Researcher: The target is a DUF86 domain-containing protein from the Rhizobium/Agrobacterium group.

Target sequence: MSFDRGRLLDHIEQMEEAAENAIAFVSNSEKIDVIRDIKTQMAVSMALVILGESVAKVLRLNPHIGDDHPEIPWMKIKAMRNLVAHDYFELEFEVVWKTVREDLPQLLAQLRALRHIHAQGE

Starting nanobody, with each chain numbered sequentially: EVQLVESGGGLVQPGGSLTLSCAASGFTYSINTMAWYRQAPGKKRELVAGITSDGRTRYMDSVKGRFTISRDNAKNSVYLQMNSLRAEDTAVYYCAAIGLSRFPERYWGQGTLVTVSS

Structure prediction before any mutation:
Amino acid sequence: MSFDRGRLLDHIEQMEEAAENAIAFVSNSEKIDVIRDIKTQMAVSMALVILGESVAKVLRLNPHIGDDHPEIPWMKIKAMRNLVAHDYFELEFEVVWKTVREDLPQLLAQLRALRHIHAQGE
Amino acid sequence: EVQLVESGGGLVQPGGSLTLSCAASGFTYSINTMAWYRQAPGKKRELVAGITSDGRTRYMDSVKGRFTISRDNAKNSVYLQMNSLRAEDTAVYYCAAIGLSRFPERYWGQGTLVTVSS
Repeated sequence: MSFDRGRLLDHIEQMEEAAENAIAFVSNSEKIDVIRDIKTQMAVSMALVILGESVAKVLRLNPHIGDDHPEIPWMKIKAMRNLVAHDYFELEFEVVWKTVREDLPQLLAQLRALRHIHAQGE
Repeated sequence: EVQLVESGGGLVQPGGSLTLSCAASGFTYSINTMAWYRQAPGKKRELVAGITSDGRTRYMDSVKGRFTISRDNAKNSVYLQMNSLRAEDTAVYYCAAIGLSRFPERYWGQGTLVTVSS
């Protein structure tokens, strides 16, 4: 069970979980199958919304994290949430699928490394 | 550096026509959907027309049949042909594009003013 939402590590873990879920939702599917599957598209979209909202929580708790960890595109991830949630008709799902397949695995590795650094606390 | 530069705005009488152009530069990745938005004073910015990378189009209801969006992918440009202009079409028109980077991102132009008045 996740720890209280008031802590930075909890929000980083929430980002990890959201990225893991999005990856898993398409892991055994071809691109053409996902493009025709509105249920999977909605599940992936919700995972990306959660990811972006978790970024917003991290930025509120640690406004300087973007300067300390510029390898993670904090503002782009947060902005993607708005595209997915509010401008859905402009964002072709093929682009979303590519982001999930090609970019989220790298983000997940970066988040795991970040969590280890902060867990060390020193 | 990504830039979207609009042109073609101006003053026109009701019933007249204008063509808006927008040239995109500085994208290191492909450009996906391009669109025109507009914002009249005191109103929210609203989608006027969009065009996907493969040429599919969408229009707001009030401009259907009067406006035509097109794009030239070789020039990274999008155009809005506006016919039968009405006073209610008066607004600042903004070009927008979704660029595919590591994560998709929308970019905006500076805007071009269209004034329709008799």

Modeller: Every structure and binding effect here is computed rather than measured.

Researcher: What does T52H+F103N+P104W do to the nanobody?

Modeller: It ranks far lower than the start, which remains the baseline. Originally, T52 in CDR2 touches target E92, while F103 and P104 in CDR3 cover a largely hydrophobic patch including target I77, M80 and V95. The candidate cannot be placed reliably, but polar asparagine and bulky tryptophan may suit that patch poorly.

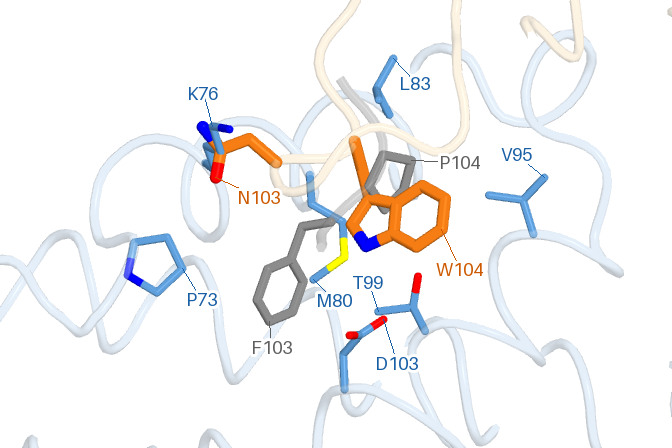
P104W and F103N overlaid on the earlier pose near target M80, V95 and T99, with old side chains gray, new ones orange and target residues blue. Here and below, any dashes link polar atoms that lie close in one sampled model; a bond that most other predictions lack is treated as absent in the text.

Researcher: How about L100Y+S101D+R102N in CDR3?

Modeller: It comes out ahead in the prediction and becomes the baseline. Leucine touched only target K98; in a shifted pose, tyrosine also reaches target V95 and hydrogen bonds to D103 and the T99 backbone. Binder D101 makes a backbone hydrogen bond to target K76, while N102 loses arginine's bonds to target E71 and Q110. The gains plausibly outweigh that loss.

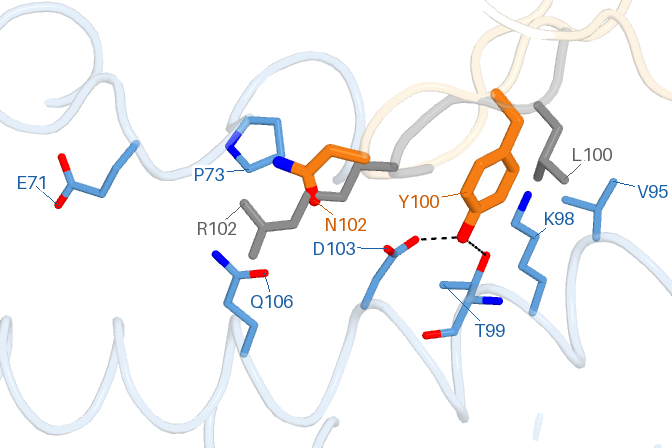
R102N and L100Y with target E71, P73, V95, K98 and D103.

Researcher: And T33D+Y100D+R106N?

Modeller: That is predicted to be very damaging. It replaces the CDR1 threonine contacting target L91, the tyrosine lying against target V95 and K98, and the arginine paired with target E92. No dependable pose emerges, though the added negative charge may repel this acidic surface.

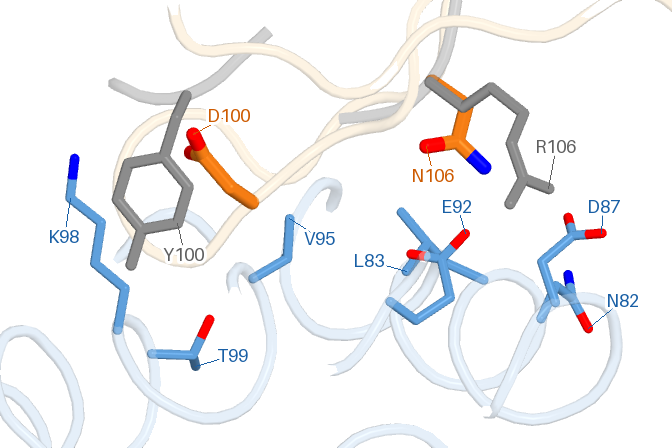
Y100D and R106N overlaid on the earlier pose near target D87, E92, V95 and K98.

Researcher: What happens with T33V+I98F+Y100F?

Modeller: It ranks lower. Binder F98 reaches target L91 as well as L83, but V33 loses the hydrogen bond to the target L91 backbone, and F100 loses those to target T99 and D103. The missing hydroxyls may cost more than the extra packing returns.

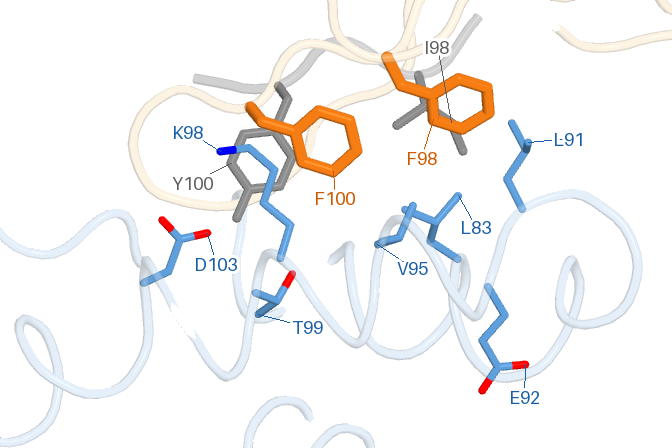
Y100F and I98F with target L83, L91, T99 and D103.

Researcher: Where does I98Q+F103Y+R106H land?

Modeller: Far behind in the prediction. In the baseline, I98 and R106 rest against target L83, R106 pairs with target E92, and F103 nestles among target I77, M80, L104 and L107. The new contacts are uncertain; polar groups on hydrophobic surfaces and a lost charge could both contribute.

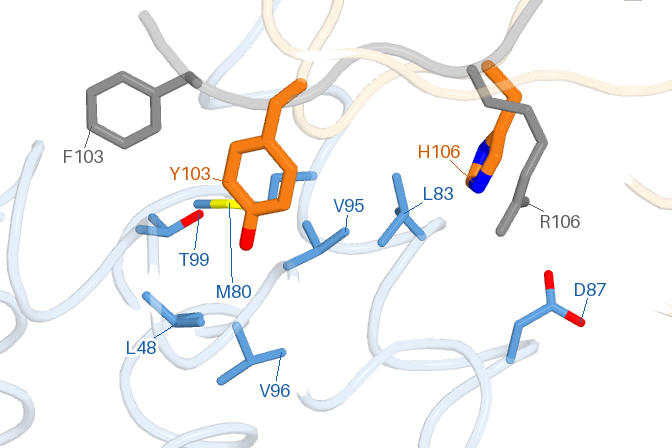
F103Y and R106H overlaid on the earlier pose near target M80, L83, D87 and T99.

Researcher: What about R58N alone, in CDR2?

Modeller: It is predicted to be tolerated, ranking about level, and is not carried forward. Arginine formed a salt bridge with target E90 and touched L91, whereas asparagine makes no lasting contact. Those interactions appear dispensable.

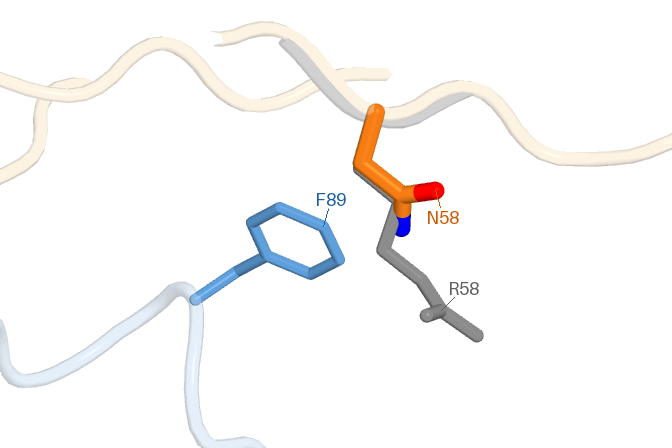
R58N beside target F89, with the old binder overlaid on the new pose.

Researcher: How does N102R+F103K+P104M fare?

Modeller: It ranks far lower. The baseline's P104 sits against target M80, L83 and V95, with F103 in the adjoining hydrophobic patch. Without a trustworthy pose the cause is uncertain, but burying a charged lysine there would probably be costly.

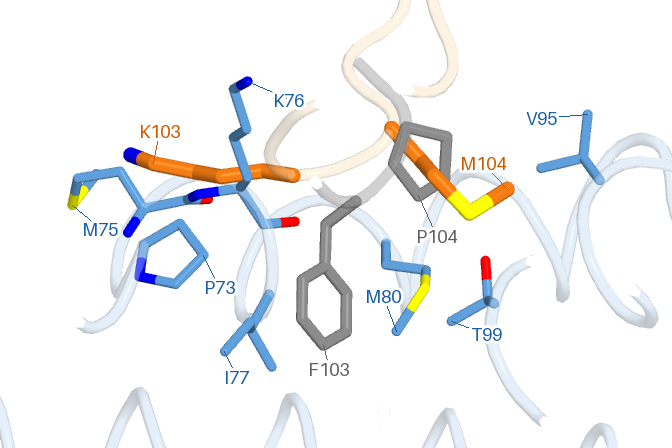
F103K and P104M overlaid on the earlier pose near target I77, M80 and V95.

Researcher: And N102R by itself?

Modeller: This substitution is expected to help, and it joins the baseline. Asparagine only grazed the target. With the pose shifting, the restored arginine lies against target P73 and hydrogen bonds to Q110 and the E71 backbone, so its reach probably matters. This also points to F103K, P104M or both as the previous candidate's problem.

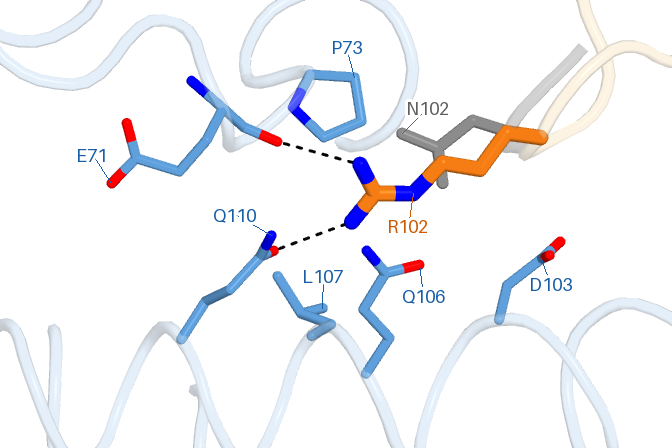
N102R with target E71, P73 and Q110.

Researcher: What comes of Y29F+I31S+E105T?

Modeller: It ranks higher and becomes the baseline. In CDR1, position 29 has no stable contact either way, and S31 just brushes target E92. In CDR3, E105 leaned on target K76, whereas threonine only skims it. Binder T33, A35 and I98 gain packing against target E92, E90 and L91, respectively, but the contacts alone do not explain the improvement.

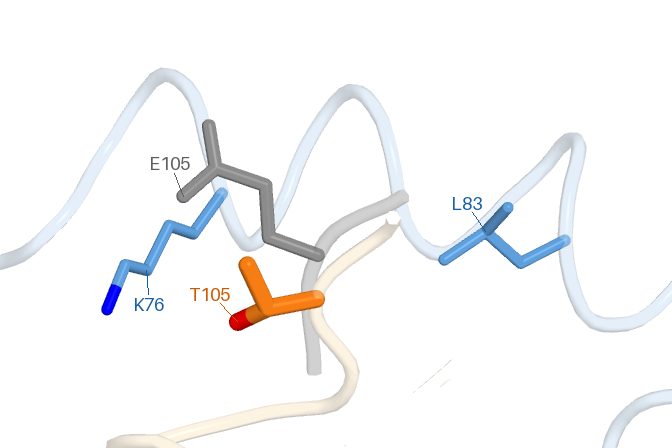
E105T with target K76 and L83.

Researcher: What if T105E puts the glutamate back?

Modeller: That is expected to hurt badly. Glutamate forms a salt bridge with target K76, but binder D101 loses its own bridge to that lysine. The acids may compete for one partner, so a new salt bridge need not be a gain. This suggests E105T contributed to the preceding improvement.

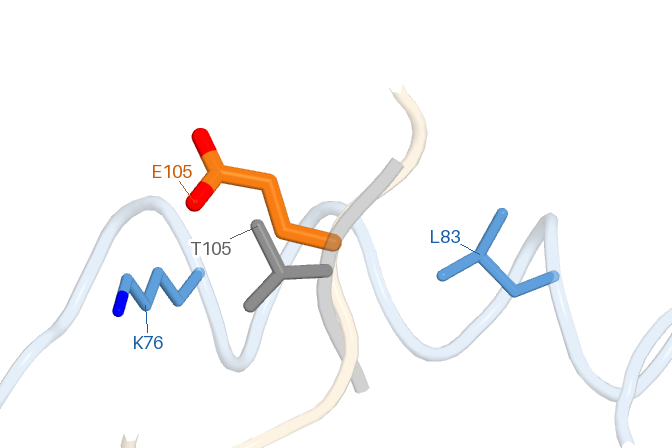
T105E with target K76 and L83.

Researcher: How does T33S+S53I+R102G compare?

Modeller: It comes out far behind in the prediction. Binder S33 keeps a hydrogen bond to target E92 but lacks threonine's packing on that loop, and I53 in CDR2 loses serine's bonds to the same glutamate. Glycine gives up target E71 and P73, while framework Y37 loses target E90. Both ends of the interface suffer, so no single substitution takes the blame.

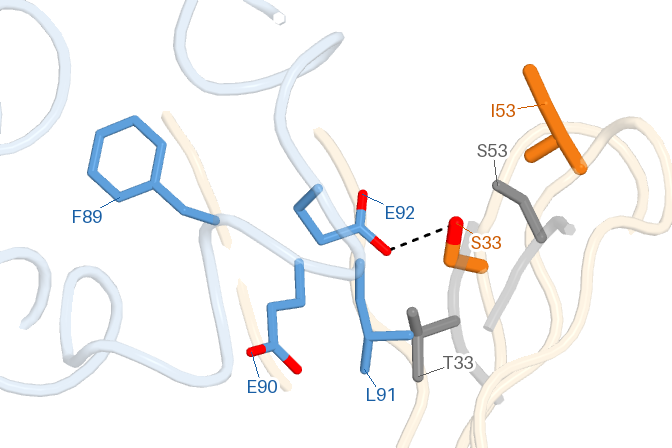
T33S and S53I with target F89, E90, L91 and E92.

Researcher: What about I51Y+T52H+P104M?

Modeller: It ranks far lower. Binder Y51 makes no steady contact, position 52 switches from target F89 to E90, and methionine keeps proline's partners while adding target V84 and V96. However, binder T33 stops packing against the target loop. That loss, or losing proline's rigidity, may outweigh the added contacts.

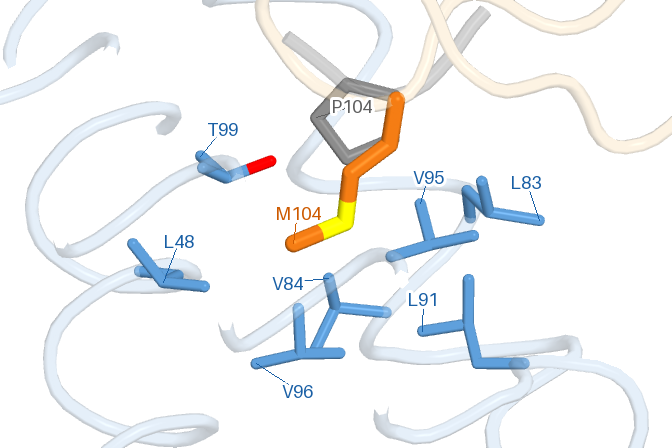
P104M with target V84, L91, V95, V96 and T99.

Researcher: And N32D+P104A+T105E?

Modeller: The combination is predicted to be very damaging. Position 32 goes from marginal contact to none that lasts, and alanine hardly reaches the surface proline covered at target M80, L91, V95 and T99. Because T105E is already expected to hurt badly alone, alanine's share is unclear.

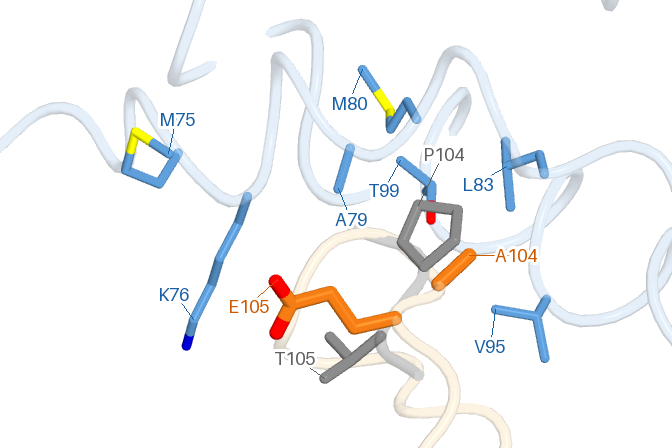
P104A and T105E with target K76, M80, V95 and T99.

Researcher: What does S53H+G99Y+R106Y do?

Modeller: It falls far behind in the prediction. Histidine preserves hydrogen bonding to target E92, and Y99 finds no stable partner. Binder Y106 touches target L83 and hydrogen bonds to D87, but arginine's salt bridges to target D87 and E90 disappear. A neutral ring probably suits those acids less well.

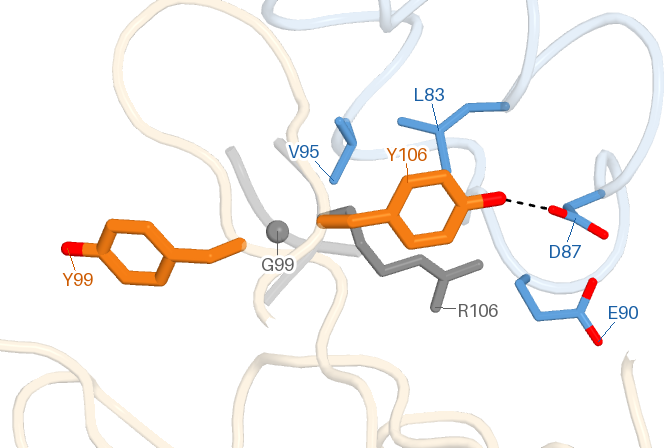
R106Y and G99Y with target L83, D87, E90 and V95.

Researcher: How about R58P+R102Y+R106Y?

Modeller: This candidate ranks far lower. In a shifted pose, position 58 moves from target F89 to E90 and L91, and binder Y102 makes broad contact, including target P73, Q106 and Q110. Yet position 106 again loses its salt bridges and binder T33 loses loop contacts, which may explain the drop.

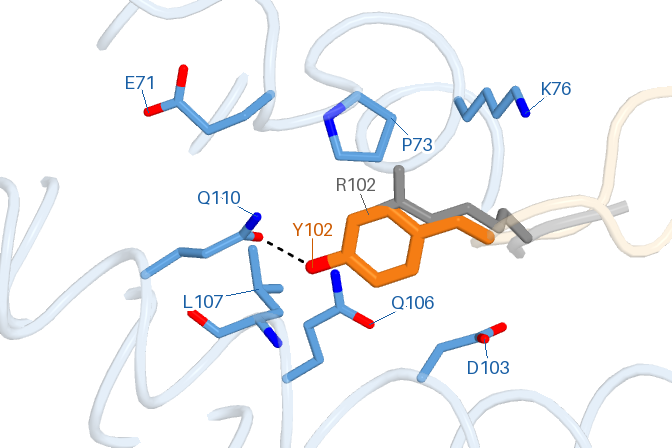
R102Y with target P73, D103, Q106 and Q110.

Researcher: What is the effect of R106K?

Modeller: It is expected to hurt, so arginine stays. Lysine retains the salt bridges to target D87 and E90 and adds contact with L83, so the contacts do not explain the decline. Arginine's broad guanidinium group may offer better bonding geometry.

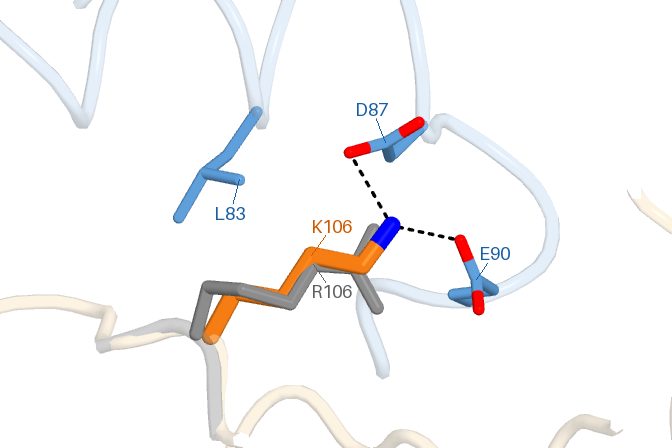
R106K with target L83, D87 and E90.

Researcher: Which design is best overall?

Modeller: The one carrying Y29F+I31S+L100Y+S101D+E105T. It ranks far higher than the start and has a confidently predicted interface.

Final sequence: EVQLVESGGGLVQPGGSLTLSCAASGFTFSSNTMAWYRQAPGKKRELVAGITSDGRTRYMDSVKGRFTISRDNAKNSVYLQMNSLRAEDTAVYYCAAIGYDRFPTRYWGQGTLVTVSS

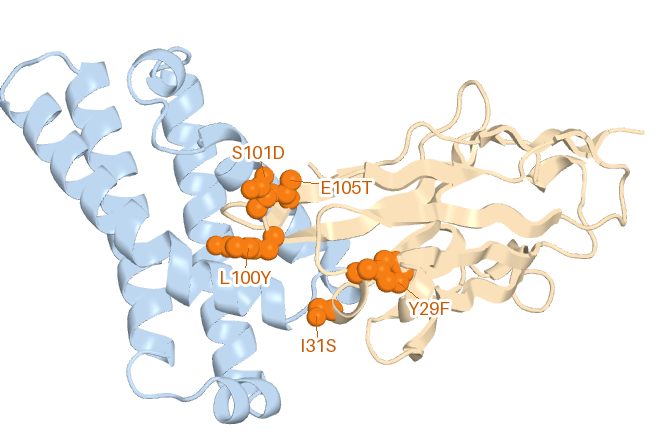
The whole final complex, with the target pale blue, the binder pale orange and side chains that differ from the start as orange spheres.

Researcher: What does this target want from a binder?

Modeller: The predictions favor a CDR3 with a hydrophobic centre and polar edges. Binder F103 and P104 cover the patch around target M80, Y100 combines ring packing with a hydrogen bond to target D103, and D101 pairs with target K76. Binder T33, Y37, T52 and S53 hold the target loop from F89 to E92 through packing and hydrogen bonds. These preferences rest on modelled contacts and combined substitutions.

Single substitutions give firmer support to arginine at binder 102, reaching target E71 and P73; arginine over lysine at 106, facing target D87 and E90; and threonine over glutamate at 105. Binder position 58 looks more forgiving. The predictions argue against a competing acid near target K76 and, less directly, against polar replacements for binder F103, replacing P104, or removing the hydroxyls of T33 and Y100.